A binder for this site on a DUF465 domain-containing protein from Gammaproteobacteria faces a chemical problem: it must cover exposed hydrophobic side chains while accommodating the charged ones, mostly acidic, that lie among them.

Target sequence: MLGENHSLNSDFPELKDTIAALNKNDTTFAEKAKEYEELDKEIRVLELKDAPIDDEAMHQLKHDRAVLKDVLYQRLLSESK

Starting minibinder, 78 residues: SALLAFLERLYAEYSENVELAALLRAGIYAGRGRPSESDLENFREIKRYLERMARESPENAEEIRRQARMLEELVESQ

Predicted complex (target, then binder):
Amino acid sequence: MLGENHSLNSDFPELKDTIAALNKNDTTFAEKAKEYEELDKEIRVLELKDAPIDDEAMHQLKHDRAVLKDVLYQRLLSESK
Amino acid sequence: SALLAFLERLYAEYSENVELAALLRAGIYAGRGRPSESDLENFREIKRYLERMARESPENAEEIRRQARMLEELVESQ
Repeated sequence: MLGENHSLNSDFPELKDTIAALNKNDTTFAEKAKEYEELDKEIRVLELKDAPIDDEAMHQLKHDRAVLKDVLYQRLLSESK
Repeated sequence: SALLAFLERLYAEYSENVELAALLRAGIYAGRGRPSESDLENFREIKRYLERMARESPENAEEIRRQARMLEELVESQ
């Protein structure tokens, strides 16, 4: 329970009910939300480990995270009217 | 590329292991181009991680070691 959509709920606490509803009722949203959660955790792990990843690769990962967040946010806005 | 496809398969298999999944995600991004020295070190970290998992999981050790050898071979063929 606490692990599902942890990053997204933290980003948009006012939309928690909408996130839960879309996660149940919109397969595409659920897939992207899972992907966002995985990528966010992985970036945090790489930062914590000081992993041997060059700056360009880290920048690309952070960019991909931002794109996923924006796509998810736009879907949330459309649902919450 | 064969390396990228292999890394994506490992990622799918080990996605619940967040530490390994993170190293594999970085490797997948590295596999899209010509690897830098940091990228090569990351592939070595993945191989070491797989070898440690094999020592900790005798039941699966043979397959995990095969995966580590295949990774090394694919990296060297780049």

All structures and binding outcomes here come from computation, not laboratory measurement.

The binder's second helix lays V18, A21, A22, R25, A26 and Y29 against the target. Target E42 receives a salt bridge from binder R25 and a hydrogen bond from Y11, on the binder's first helix. The third helix meets a target loop carrying P52 and D54. Each candidate applies its swaps to the best design so far.

Problem: Does R34N weaken or strengthen the binder's predicted grip?

Solution: It weakens it. Binder R34 sits in a loop with no steady target contact, yet the asparagine variant cannot be placed confidently on the target. The contacts do not explain this.

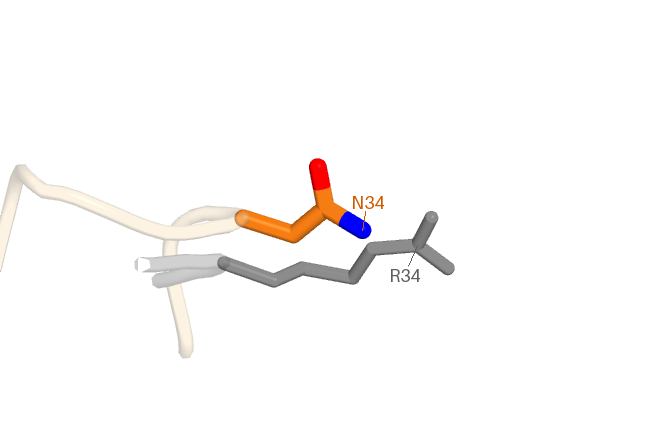
R34N is shown with the old side chain gray and the new one orange; target residues, blue in these close-ups, are too distant to appear here. Here and below, any dashes link polar atoms that lie close in one sampled model; some don't hold up in repeat predictions, and the text doesn't count them.

Problem: Would ordering E19D+R52K give me a better binder?

Solution: No, a worse one is predicted. Binder E19, on helix 2, grazes target V45, while R52, on helix 3, has no lasting partner. The variant's placement is uncertain, and this candidate alone cannot separate the swaps.

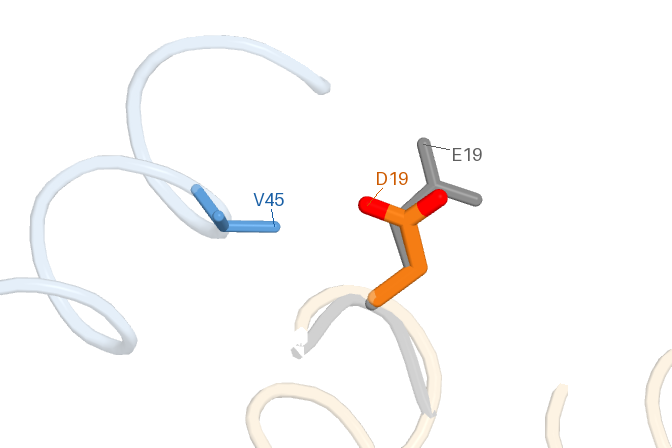
E19D is overlaid on the earlier pose beside target V45.

Problem: Should I expect G33R+E45K to leave binding intact, or change it?

Solution: Expect a large change for the worse. Neither binder G33, in a loop, nor E45, on helix 3, steadily touches the target. No reliable arrangement emerges afterward, leaving the cause unclear.

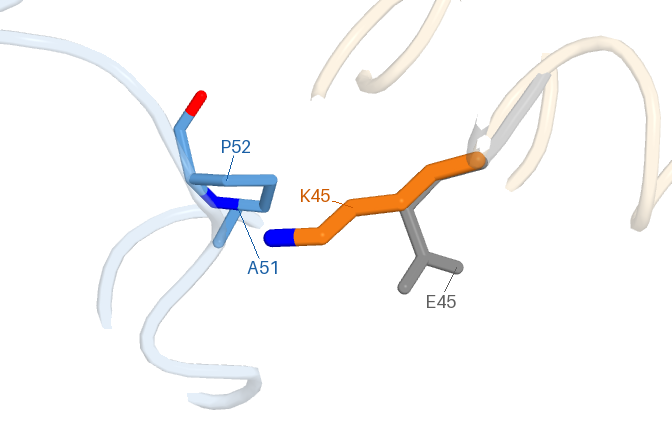
E45K is overlaid on the earlier pose near target A51 and P52.

Problem: Is S38A+E45Q predicted to bind more strongly?

Solution: No, it appears comparable. On binder helix 3, S38 rests against target D54, whereas alanine only brushes target P52 and I53. Binder Q45 gains packing with that proline, so loss and gain may cancel.

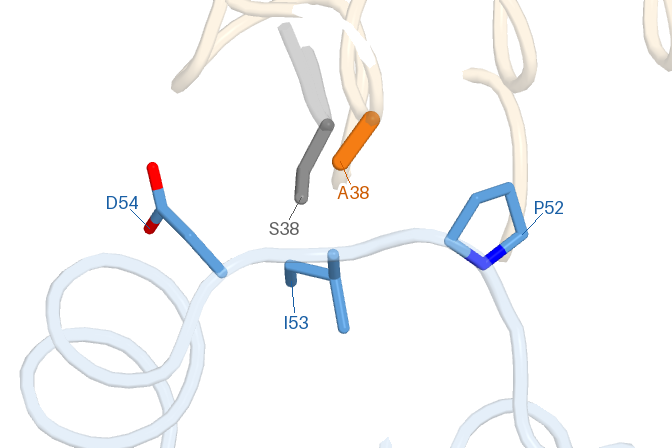
S38A appears with target P52, I53 and D54.

Problem: Could you tell me whether Y11R+L23Q improves affinity?

Solution: No, predicted affinity drops sharply. Binder Y11 packs against and hydrogen-bonds to target E42, while L23, on helix 2, skims target L46 and A51. Losing the tyrosine may matter, but the variant yields no trustworthy complex to inspect.

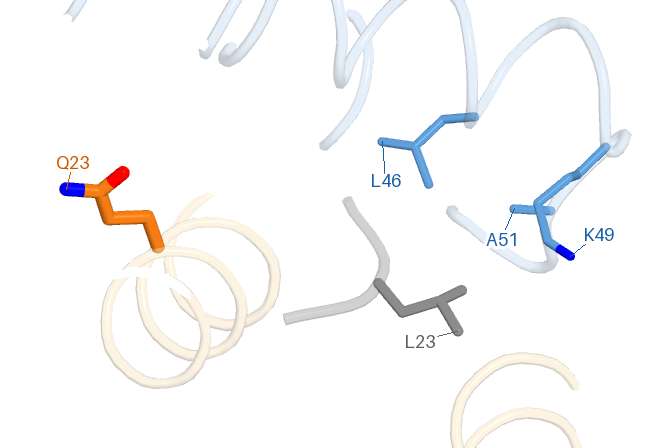
L23Q is overlaid on the earlier pose near target L46, K49 and A51.

Problem: Does E16S loosen or tighten the grip?

Solution: Neither, the modelled grip is essentially unchanged. This binder loop position has no steady target contact with either side chain. Elsewhere, binder N42 settles against target P52 without evident benefit.

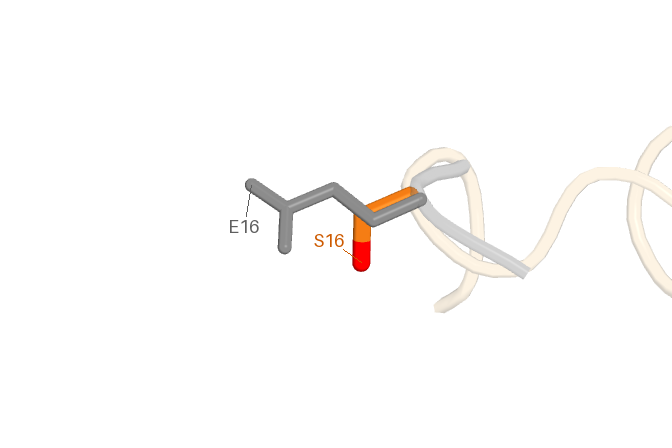
E16S is shown with no target residue close enough to draw.

Problem: Would R52K alone give me a better binder?

Solution: No, an equivalent one is predicted. The swap preserves positive charge on binder helix 3, and neither residue engages the target. This suggests that E19D, or the combination, caused the earlier loss.

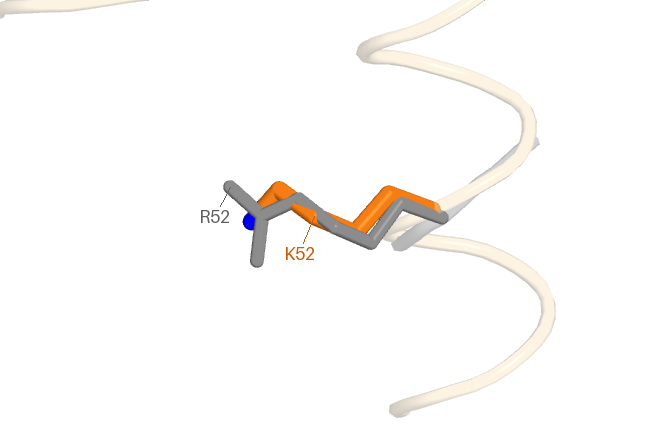
R52K is shown without any nearby target residue.

Problem: Should I expect K47R to change binding?

Solution: Expect it to stay intact. This also exchanges basic residues on binder helix 3, with no persistent target contact before or after.

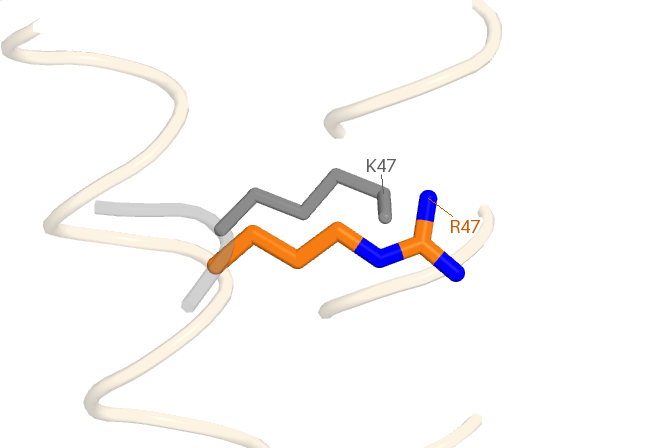
K47R appears with no target residue in drawing range.

Problem: Is N42V predicted to bind more strongly?

Solution: Yes, it appears to, and it becomes the best design so far. On binder helix 3, asparagine only grazes target P52, while valine packs against it. A compact hydrophobic side chain probably suits proline's nonpolar ring better than a polar amide does.

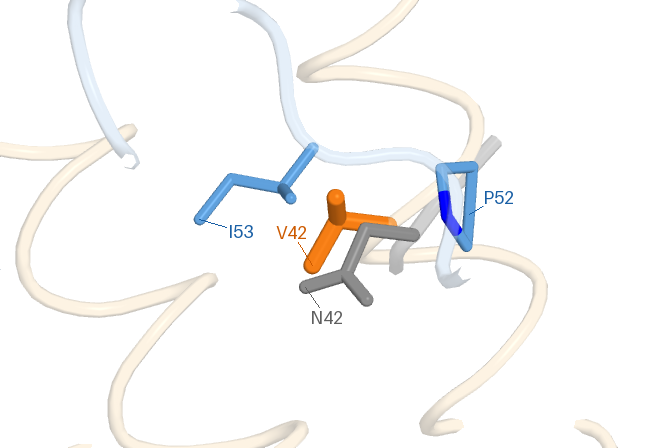
N42V appears beside target P52 and I53.

Problem: With V42 in the binder, does Y11R improve affinity?

Solution: No, computed affinity drops. Arginine forms salt bridges with target E38 and E42, replacing tyrosine's packing and hydrogen bond at E42, and binder A26 loses its contact with target I53. Exposed charge pairs may be poor compensation for a well-seated aromatic ring.

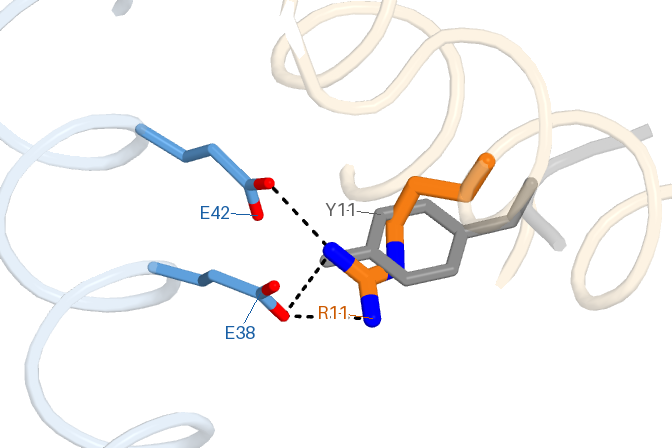
Y11R appears with target E38 and E42.

Problem: Could you advise me whether G33R weakens or strengthens the grip?

Solution: Neither, the predicted grip holds about level. The binder's loop glycine has no regular partner, whereas arginine forms a salt bridge with target D54. The cost of immobilizing and desolvating arginine may offset that attraction.

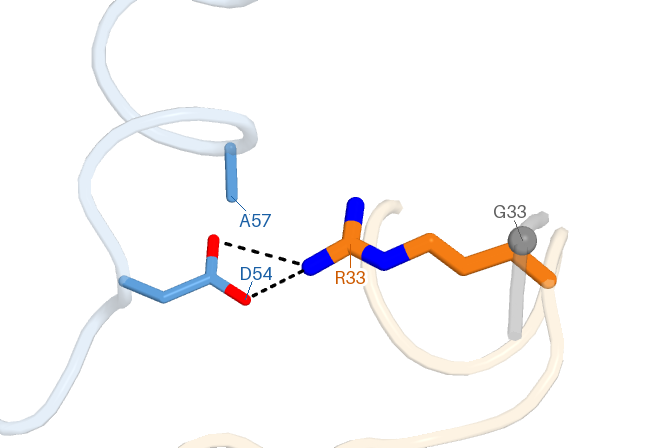
G33R appears with target D54 and A57.

Problem: Would ordering V42N+E45R give me a better binder than I have now?

Solution: No, a much worse one is predicted. Both binder positions lie against target P52 before and after, but binder V18 loses its packing with target V45. Undoing the valine probably contributes, and reversing the charge at binder position 45 may add to the loss.

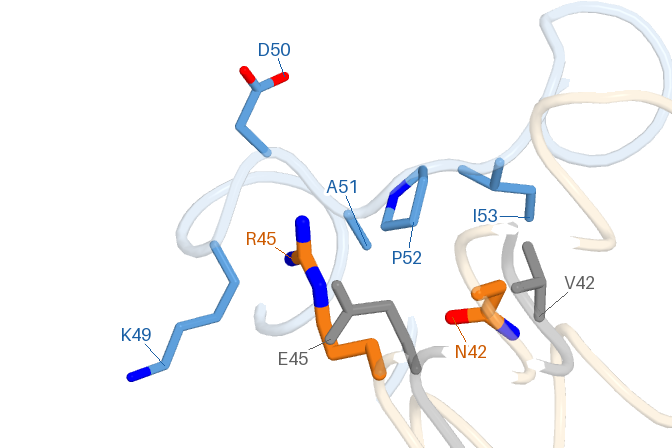
V42N+E45R appears with target K49, D50, A51, P52 and I53.

Problem: Should I expect M53F to leave binding intact?

Solution: Yes, predicted binding stays about the same. Neither methionine nor phenylalanine here on binder helix 3 keeps contact with the target, so the ring adds no interface packing.

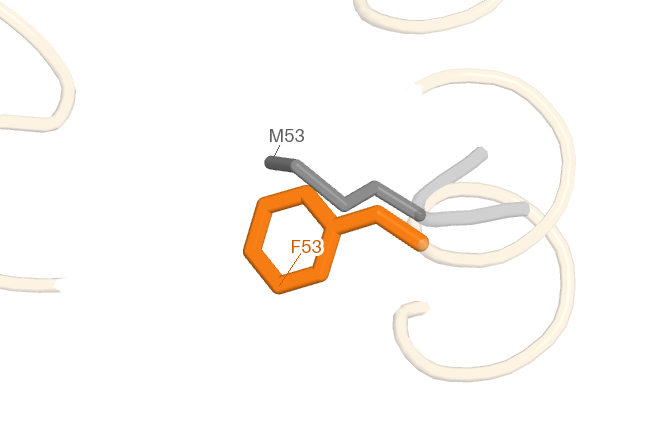
M53F is shown with no target residue near enough to include.

Problem: Is S36R+V42S predicted to bind more strongly?

Solution: No, it appears far weaker. Binder loop residue 36 trades a glancing contact with target D54 for a salt bridge to E56. Binder residue 42 leaves target P52 and merely brushes I53 and D54. Binder E19 gains packing with target V45, but binder A21 and A26 lose theirs with target E42 and L46, respectively. Lost packing plausibly outweighs the salt bridge, though neither swap is tested alone.

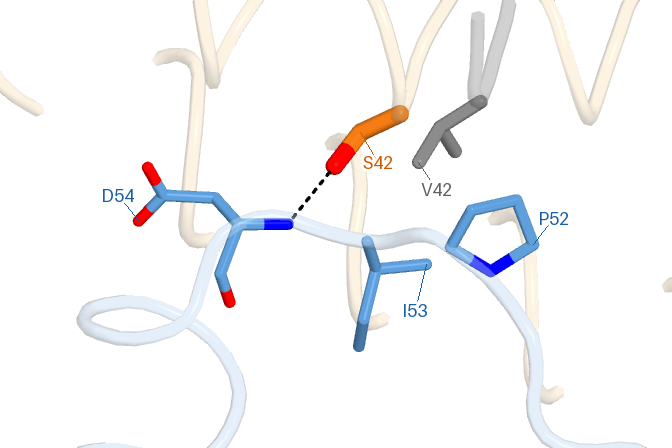
V42S appears with target P52, I53 and D54.

Problem: Could you tell me whether L23G+D39G improves affinity?

Solution: Yes, predicted affinity improves, and both swaps join V42 in the best design so far. Binder D39, on helix 3, sits near the similarly negative target D54, whereas glycine makes no steady contact. Binder residue 23 still skims target L46 but no longer A51. Binder S38 regains packing with target D54, while binder V18 loses it with target V45. Relief of charge repulsion is a plausible cause, but neither swap can be credited separately.

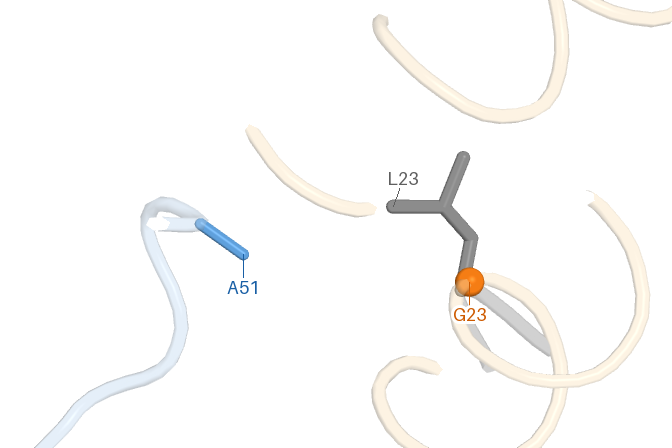
L23G appears beside target A51.

Problem: Does V42F weaken or strengthen the grip?

Solution: It greatly weakens the modelled grip. Binder V42 rests on target P52; phenylalanine also reaches target L46 and A51, but binder S38 loses its packing with target D54. The larger ring may disturb how helix 3 sits, despite touching more of the target.

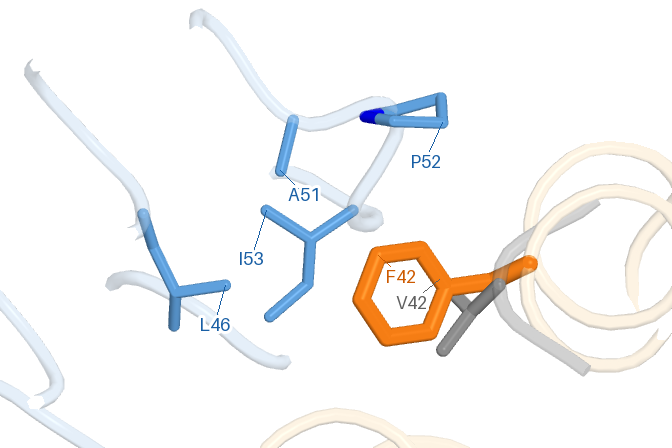
V42F appears with target L46, A51, P52 and I53.

Problem: Would adding Y11R to the design carrying L23G+D39G+N42V give me a better binder?

Solution: No, a far worse one is predicted. The swap removes the tyrosine that packs and hydrogen-bonds at target E42, and no dependable bound arrangement emerges. This again suggests that arginine cannot replace the ring.

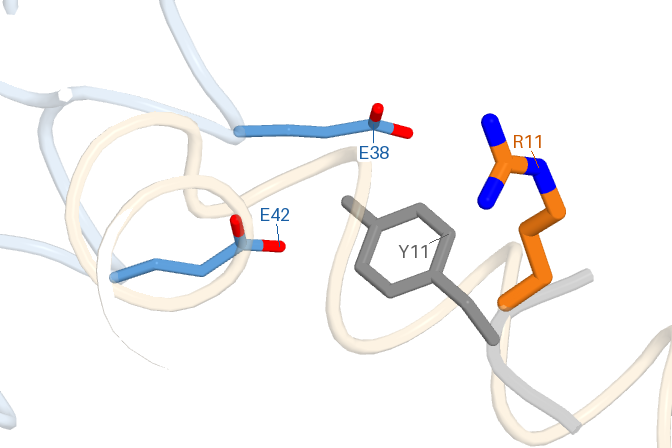
Y11R is overlaid on the earlier pose near target E38 and E42.

The best design overall carries L23G+D39G+N42V. It has a confidently modelled interface and is predicted to bind far better than the start.

Final sequence: SALLAFLERLYAEYSENVELAAGLRAGIYAGRGRPSESGLEVFREIKRYLERMARESPENAEEIRRQARMLEELVESQ

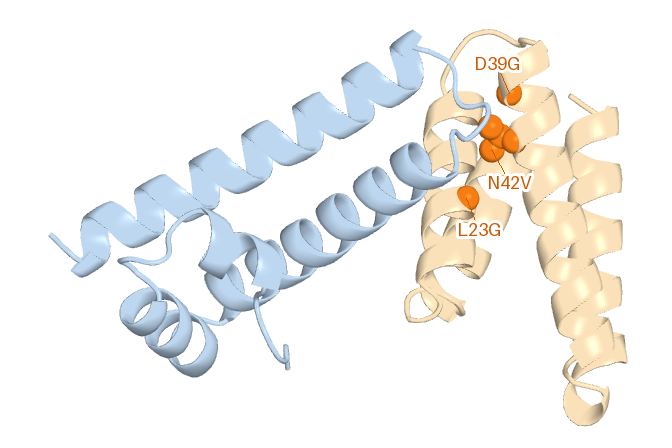
The final complex shows the target in pale blue, the binder in pale orange and the side chains changed from the start as orange spheres.

For this target, the predictions favor a binder whose second helix presents small nonpolar residues: V18 at target K41, A21 at target E42, and A22 and A26 across target V45, L46 and I53. Longer side chains combine packing with polar bonds: binder R25 covers target L39 and L61 while pairing with E42, and binder Y29 covers target Q60 and L61 while hydrogen-bonding to D64. These positions are never swapped, so their preferences are inferred from structure alone.

At binder position 11, the predictions favor tyrosine over arginine. Along the target loop, they favor a compact valine at binder position 42, joining binder E41 and E45 against target P52, with binder S38 on target D54. Glycines at binder positions 23 and 39 are favored as a pair, possibly because an acid near target D54 is removed. The predictions argue against phenylalanine or small polar residues at binder position 42 and, less certainly, positive charge at position 45, which is tried only alongside other swaps. They also caution against relying on extra salt bridges: even on this acidic surface, no candidate that adds one improves predicted binding.